The target is a dinitrogenase iron-molybdenum cofactor biosynthesis domain-containing protein from Desulfobacter.

Target sequence: MKIAITTWGNRVSPVFDAAKTLLIADIENQSIHSKKYEVFEPHDIIALAALLNREKVKALVCGAISEPYATRLVENRIRMFAFVTGNAMDILNCLAMHHIIKPAFMMPGCTQLPEMPLP

Starting nanobody, numbered sequentially along the chain: EVKLVESGGGLVQPGGSLRLSCAASGFTYSKAVMAWYRQTPGKQRDLVADINSRGSAYYGDSVKGRFTISRDNTKNTVYLQMNSLKPEDTAVYYCTADFLNFKGGVVYRQSWGQGTQVTVSS

The two are predicted to dock like this:
Amino acid sequence: MKIAITTWGNRVSPVFDAAKTLLIADIENQSIHSKKYEVFEPHDIIALAALLNREKVKALVCGAISEPYATRLVENRIRMFAFVTGNAMDILNCLAMHHIIKPAFMMPGCTQLPEMPLP
Amino acid sequence: EVKLVESGGGLVQPGGSLRLSCAASGFTYSKAVMAWYRQTPGKQRDLVADINSRGSAYYGDSVKGRFTISRDNTKNTVYLQMNSLKPEDTAVYYCTADFLNFKGGVVYRQSWGQGTQVTVSS
Repeated sequence: MKIAITTWGNRVSPVFDAAKTLLIADIENQSIHSKKYEVFEPHDIIALAALLNREKVKALVCGAISEPYATRLVENRIRMFAFVTGNAMDILNCLAMHHIIKPAFMMPGCTQLPEMPLP
Repeated sequence: EVKLVESGGGLVQPGGSLRLSCAASGFTYSKAVMAWYRQTPGKQRDLVADINSRGSAYYGDSVKGRFTISRDNTKNTVYLQMNSLKPEDTAVYYCTADFLNFKGGVVYRQSWGQGTQVTVSS
């Protein structure tokens, strides 16, 4: 399963709109098999959805994101872990090992955890 | 509370037809991606078809040309028209919804119904 993270440096970008890069990782058998970075323009949500679909990404991890942008991504069959904070590799390892985003990676004030998509 | 209630399953002979319905409540239906999954005993759940909020549909290879997914946003209902049924289509069929919950931020959710049995046999 491929997962993308909107990054700023080695962390999840706190705000989706400020992200410069996507970390795209292939997770299988509780491990990260490959990863790469792609530059993207966060304000072009149509282009982002096309990139994610072309790369066969199933889920996007991001920080704070507006309702219209999130809605557009879900309409394009991209599942979301929004309002996530922390080191991007730590989050990838957590998803590989546990298939969830642990509460420690959720921004303060988030009371619901994202649901892991079924295979 | 999210609620997905499937109906329309039953016993049918090969070559027959069934129409499944799923009534939805407890989320913003008009912005959700609705789907049908099926499961045979001892196997993982397989995506049969999905339909996004704009009416764009996707079908699994084994059902293309035989099944049609549709949605009625005024009734908060998704349908699966199943034609030319085969014994291999025998399974429990689950309605699902992928949606955003905006309470306390933006949270992605996937919810599942209880399932309806479809049996195709002579």

Every structure and binding effect described here is a computer prediction, not a measurement.

## Variant 1: positions 51 and 98

The nanobody changes from I to P at position 51, in CDR2, and from D to Y at position 98, in CDR3. It underperforms the starting design in silico by a wide margin.

Both original residues sit at the fringe of the interface, I51 near the target's R77 and D98 near its V74 and R79. The variant has no reliable pose to inspect. Proline may distort the backbone leading into CDR2, or tyrosine may be too bulky.

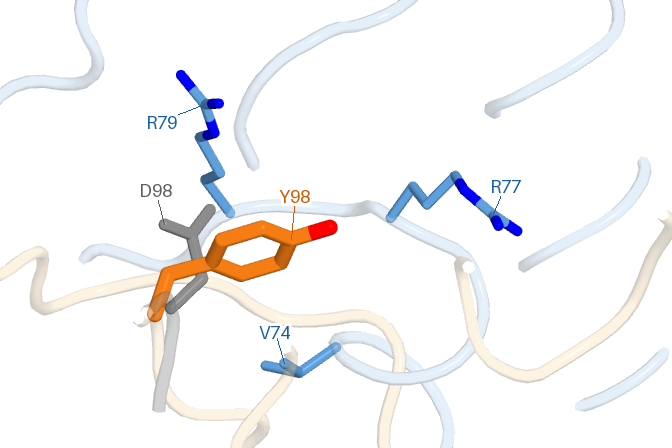
D to Y at position 98, laid onto the earlier pose, with the old side chain gray, the new one orange and target residues V74, R77 and R79 blue. Throughout, dashed lines are the polar contacts of just the one model drawn; some don't hold up in repeat predictions, and the text doesn't count them.

## Variant 2: positions 33 and 54

Pairing V to Y at position 33, in CDR1, with R to H at position 54, in CDR2, also heavily underperforms the start in silico.

The binder's V33 had made a compact hydrophobic contact with target V74, while R54 rested against target E75. The binder can no longer be placed with confidence. A tyrosine ring could crowd the space where valine fit, though histidine may share the blame.

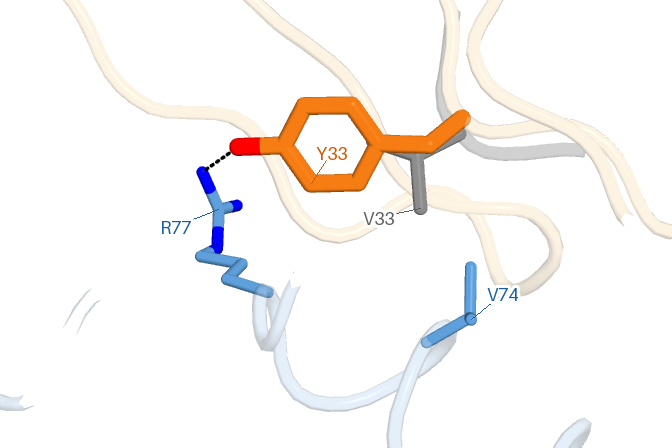
V to Y at position 33, beside target V74 and R77.

## Variant 3: positions 58 and 110

With Y to R at position 58, in CDR2, and Q to E at position 110, in CDR3, the design outperforms the start in silico and becomes the running best.

The old side chains only grazed the target. Now E110 forms a salt bridge with target R79 and lies against target P117. The binder's R58 and N52 both gain packing with target R77. Two nearby arginines carry an electrostatic cost, but their flat ends can stack, which may offset it. Either change could account for the gain.

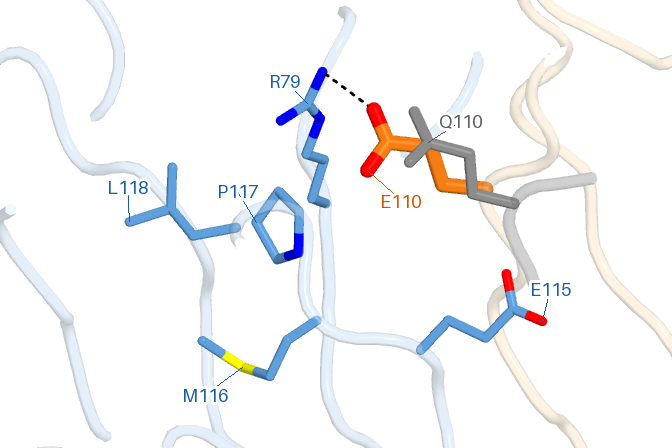
Q to E at position 110, with target R79, E115 and P117.

## Variant 4: positions 58 and 107

Next come R to N at position 58 and V to I at position 107, in CDR3. The pair underperforms the running best in silico.

The shorter N58 hardly reaches target R77. Residue 107 trades its contact with target Q112 for A82 and F83, and the binder's N101 loses its hydrogen bond to Q112. Reduced packing in CDR2 and rearranged contacts in CDR3 are both plausible causes.

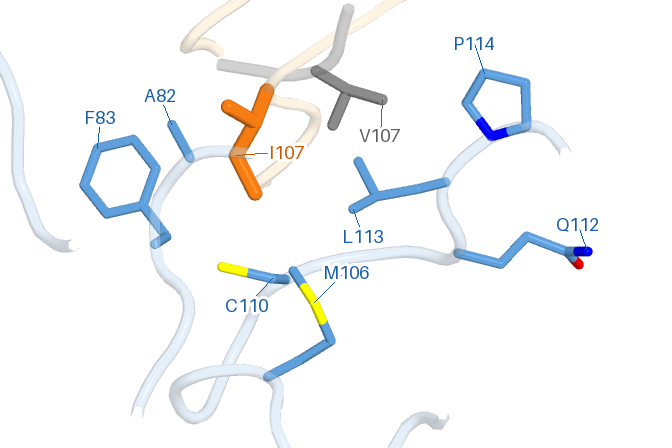
V to I at position 107, among target A82, F83 and Q112.

## Variant 5: positions 54, 58 and 108

This variant combines R to D at position 54, R to L at position 58 and Y to N at position 108. In silico, it underperforms the running best severely.

No dependable pose emerges, but the old contacts suggest why. The binder's R54 had a salt bridge with target E75, which aspartate would tend to repel. R58 lay against target R77, and the CDR3 residue Y108 covered target V74, R79 and M80, a surface that asparagine is probably too small to span.

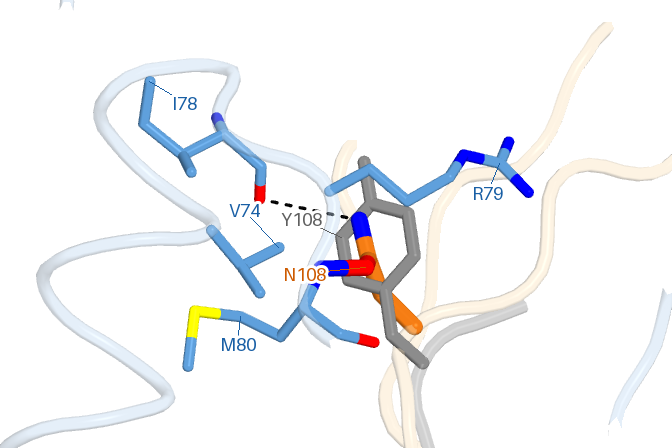
Y to N at position 108, facing target V74, R79 and M80.

## Variant 6: position 110

A single change, E to A at position 110, performs about level with the running best in silico, and E110 stays.

Alanine gives up both the salt bridge to target R79 and the contact with target P117. The binder's Y108 picks up P117, while N101 loses its hydrogen bond to target Q112. The salt bridge therefore looks dispensable, and the gain in variant 3 may owe more to R58 or to removing the glutamine.

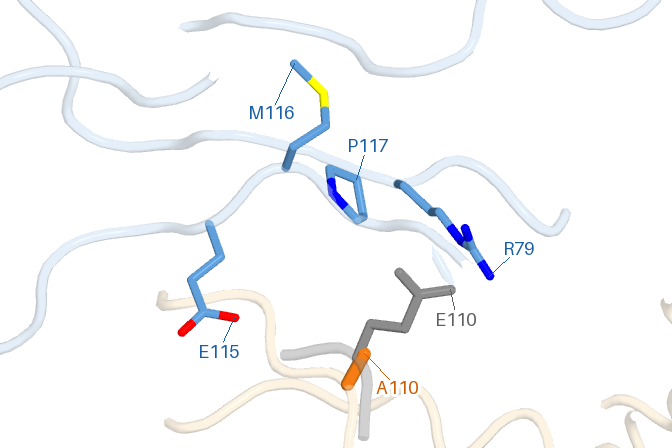
E to A at position 110, near target R79 and P117.

## Variant 7: positions 51, 54 and 58

CDR2 takes three changes: I to W at position 51, R to K at position 54 and R to E at position 58. The result greatly underperforms the running best in silico.

Glutamate might seem a natural partner for target R77, and lysine keeps a positive charge for target E75, yet the complex has no convincing pose. Tryptophan may disrupt the loop where I51 only brushed R77, or glutamate may fail to replace arginine's packing.

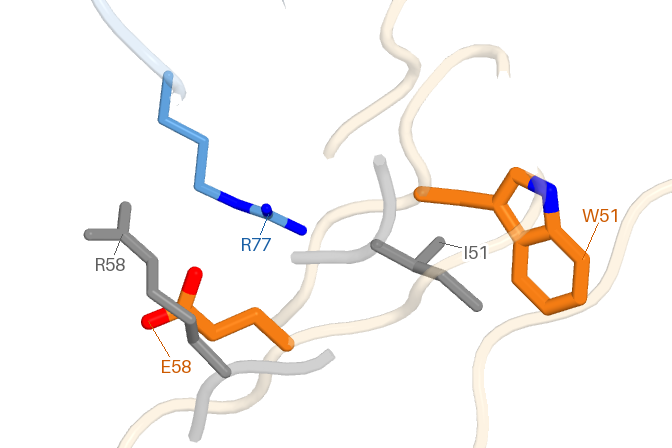
R to E at position 58 and I to W at position 51, around target R77.

## Variant 8: positions 57, 99 and 106

Here the changes are A to T at position 57, F to Y at position 99 and V to I at position 106. Together they outperform the running best in silico, and all three carry forward.

In CDR3, the larger I106 keeps valine's contact with target F83 and also reaches target E67. Nearby, the binder's K103 backbone and R109 gain hydrogen bonds to target Q112, and R109 also bonds to the backbone of target L113. T57 still only skims target R77, and residue 99 still has no stable contact. A better-seated CDR3 is a reasonable explanation, though no single change can claim it.

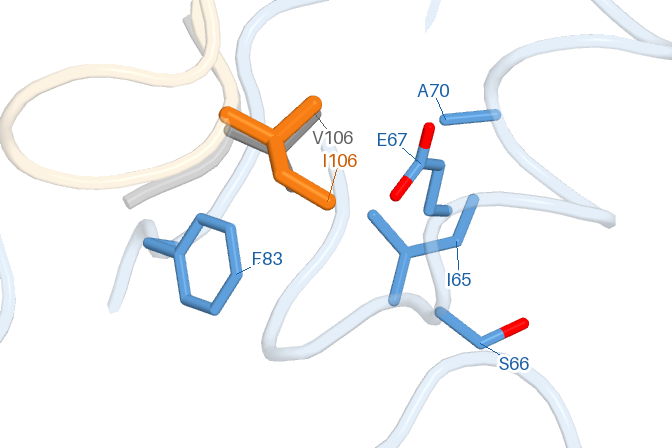
V to I at position 106, with target E67, A70 and F83.

## Variant 9: positions 56, 58 and 103

Changing S to K at position 56, R to W at position 58 and K to L at position 103 makes the design underperform the running best sharply in silico.

Previously, S56 and K103 made backbone hydrogen bonds to target R77 and Q112 respectively, and R58 leaned on R77. The new pose is too uncertain to read. Lysine and bulky tryptophan could repel or crowd the target's arginine, and leucine might alter the CDR3 loop.

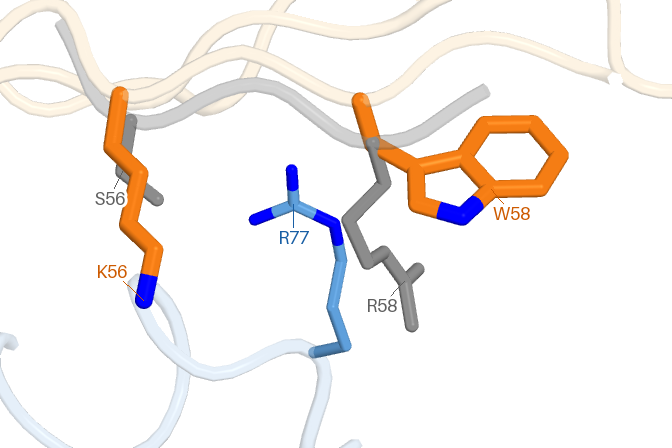
R to W at position 58 and S to K at position 56, beside target R77.

## Variant 10: position 54

On its own, R to K at position 54 roughly matches the running best in silico and is not kept.

Lysine still touches target E75 but lacks arginine's salt bridge, so that bridge seems optional. The result also suggests that the trouble in variant 7 came mainly from position 51, position 58 or both.

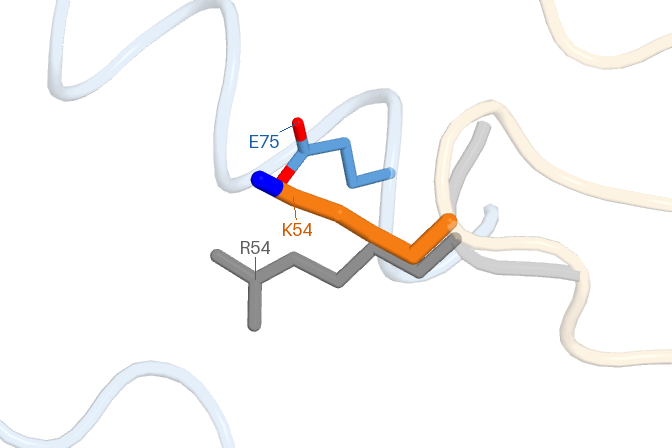
R to K at position 54, next to target E75.

## Variant 11: positions 106 and 109

In CDR3, I to H at position 106 joins R to F at position 109. In silico performance is essentially unchanged, so the running best stands.

Residue 106 leaves target E67 and F83 for P114, and F109 keeps none of arginine's contacts with target Q112, L113 and E115. The binder's K103 and V107 also let go of Q112. New contacts may compensate: binder Y37 hydrogen-bonds to target R79, F102 meets target S66, and V107 takes over target F83.

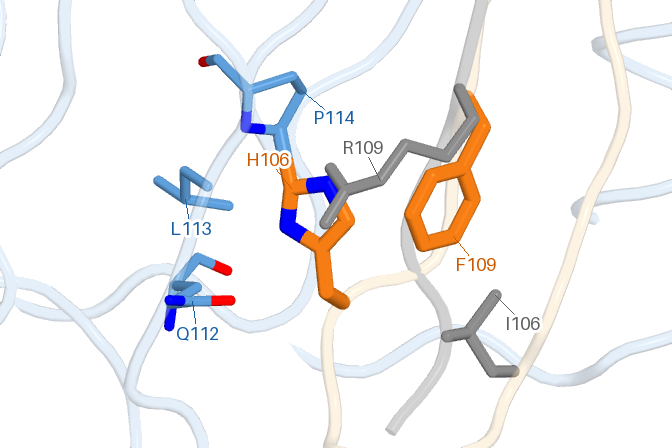
I to H at position 106 and R to F at position 109, with the old binder laid onto the new pose near target Q112, L113 and P114.

## Variant 12: positions 52 and 102

The variant with N to Q at position 52 and F to R at position 102 underperforms the running best in silico by a long way.

In CDR2, N52 had hydrogen-bonded to the backbone of target E75 and nestled against E75 and R77. In CDR3, F102 lay on target E67. Arginine could in principle pair with that glutamate, but no trustworthy pose results. Losing the aromatic ring, lengthening residue 52, or both may spoil the fit.

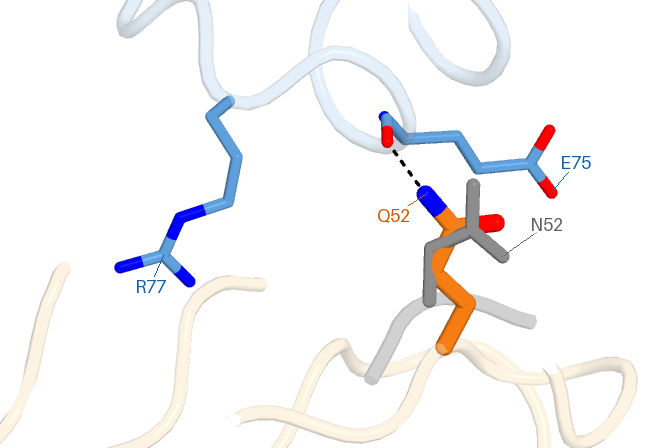
N to Q at position 52, with target E75 and R77.

## Variant 13: positions 102 and 108

Two CDR3 aromatics become charged, through F to K at position 102 and Y to E at position 108. This underperforms the running best in silico.

The charges look complementary, since F102 touched target E67 and Y108 touched target R79, along with V74 and M80. Yet neither new side chain holds a lasting contact. The binder's K103 and V107 also lose target Q112, and G104 loses its backbone hydrogen bond with target T111. Broad rings appear to support this loop better than flexible charges do.

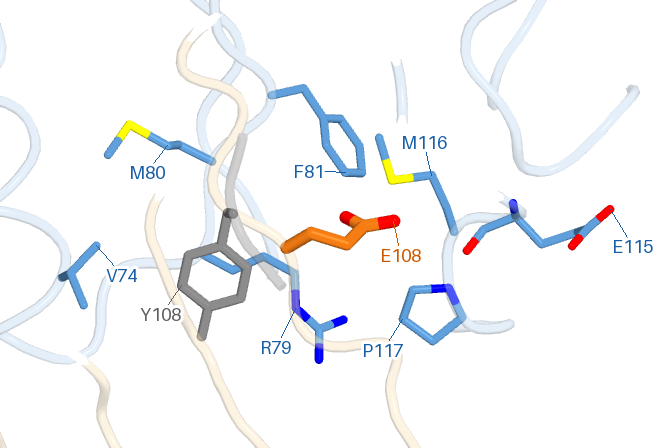
Y to E at position 108, opposite target V74, R79 and M80.

## Variant 14: position 101

Changing N to D at position 101 makes little difference in silico, and the running best keeps its asparagine.

This CDR3 residue had hydrogen-bonded to target Q112. Aspartate has a similar shape but no side-chain donor, and makes only glancing contact. The bond apparently adds little to predicted binding.

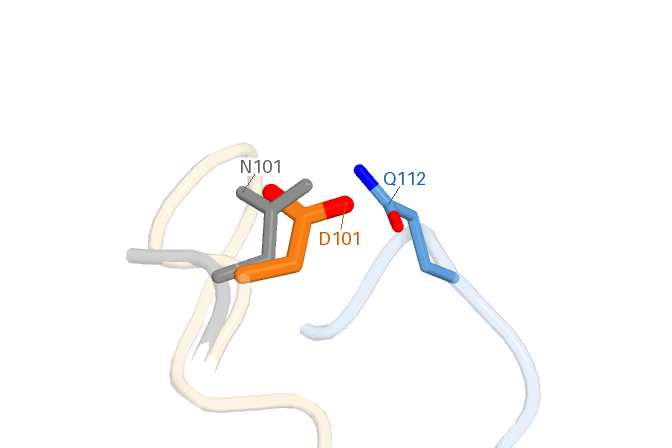
N to D at position 101, beside target Q112.

## Variant 15: position 106

With I to N at position 106, the design is on a par with the running best in silico, so isoleucine remains.

The pose shifts, and the polar N106 sits against target Q112 and P114 instead of E67 and F83. The binder's K103 and V107 lose Q112, and R109 loses its bond to target L113. Meanwhile, F102 spreads onto target S66, A70 and F83. As in variant 11, another hydrophobic residue covers F83, which may explain the tolerance.

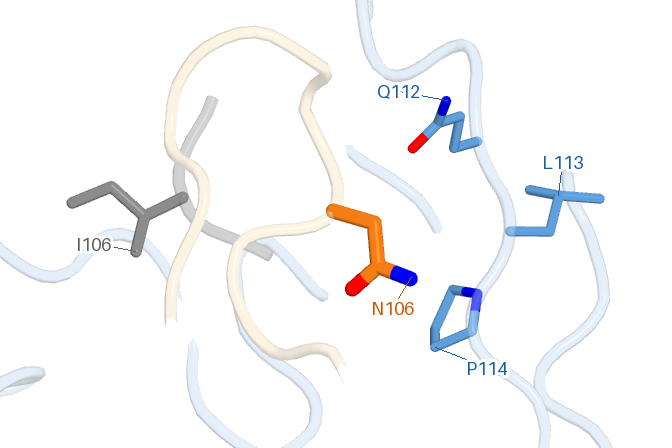
I to N at position 106, with the old binder laid onto the new pose by target Q112, L113 and P114.

## Variant 16: position 98

A lone change of D to S at position 98 outperforms the running best in silico and is carried forward.

Aspartate made only marginal contact with target V74 and R79, and serine just brushes V74. Elsewhere, the binder's R54 comes near the like-charged target R72, and G104 loses its backbone bond with target T111. These contacts do not explain the gain. One possibility is that a small neutral residue is easier to shield from water than a carboxylate without a firm partner.

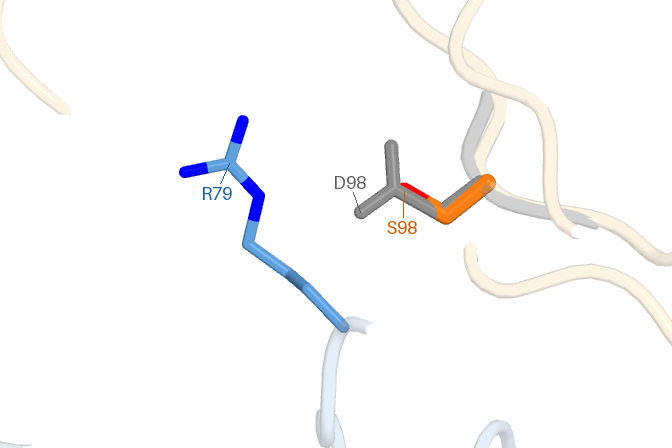
D to S at position 98, near target R79.

## Variant 17: positions 52 and 56

N to Q at position 52 returns, now with S to Q at position 56. The combination underperforms the running best in silico.

Q52 retains the hydrogen bond to the target's E75 backbone but stops packing against that residue. Q56 keeps the backbone bond to target R77 but loses serine's side-chain bond. The binder's V33 slips from target V74 to E75, and K31 loses a salt bridge with target E67, although L100 gains target T71. The longer side chains may disturb a close fit.

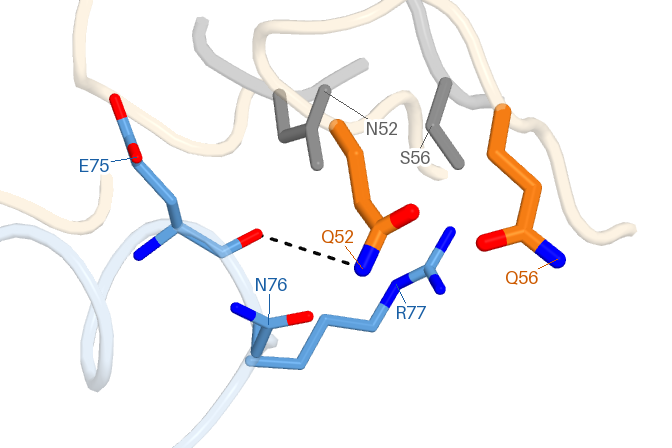
N to Q at position 52 and S to Q at position 56, along target E75, N76 and R77.

## Variant 18: positions 31, 54 and 103

Three positive charges go, through K to S at position 31, R to N at position 54 and K to S at position 103. The variant about ties the running best in silico and is not adopted.

Residues 31 and 54 lose their salt bridges to target E67 and E75, and residue 103 loses its backbone bond to target Q112. Only faint contacts remain. Those interactions may matter little, or relief of the repulsion between R54 and target R72 may balance their loss.

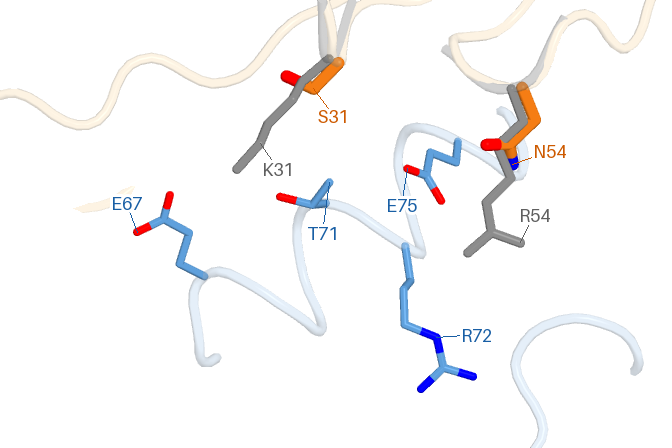
R to N at position 54 and K to S at position 31, with target E67, T71, R72 and E75.

## The overall best and its lessons

Variant 16 is the overall best. It far outperforms the start in silico, with moderate confidence in its predicted interface. It carries A to T at position 57, Y to R at position 58, D to S at position 98, F to Y at position 99, V to I at position 106 and Q to E at position 110.

Final sequence: EVKLVESGGGLVQPGGSLRLSCAASGFTYSKAVMAWYRQTPGKQRDLVADINSRGSTRYGDSVKGRFTISRDNTKNTVYLQMNSLKPEDTAVYYCTASYLNFKGGIVYRESWGQGTQVTVSS

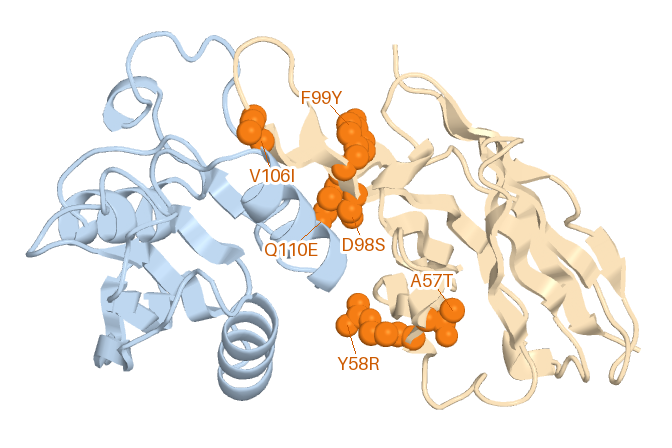
The final complex, with the target pale blue, the binder pale orange and side chains that differ from the start as orange spheres.

The predictions favor a CDR2 that fits closely around target E75 and R77, with an acidic D50, short polar residues at 52, 53 and 56, and arginine at 58. They also favor aliphatic V33 and L100 against target V74, and aromatic rings at 102 and 108 against target E67 and the V74, R79 and M80 patch. These preferences rest on modelled contacts and combined changes. The only isolated gain is a small, neutral serine at binder position 98.

Target F83 stays covered in the tolerated CDR3 rearrangements, though the binder residue covering it can vary. The salt bridges from binder positions 31, 54 and 110 look negotiable, as do individual hydrogen bonds to target Q112. The combinations to avoid, by these predictions, put proline or tryptophan at 51, add bulk at 33, 52, 56 or 98, replace R58, or trade the interface aromatics for polar or charged residues, even when an opposite charge lies nearby.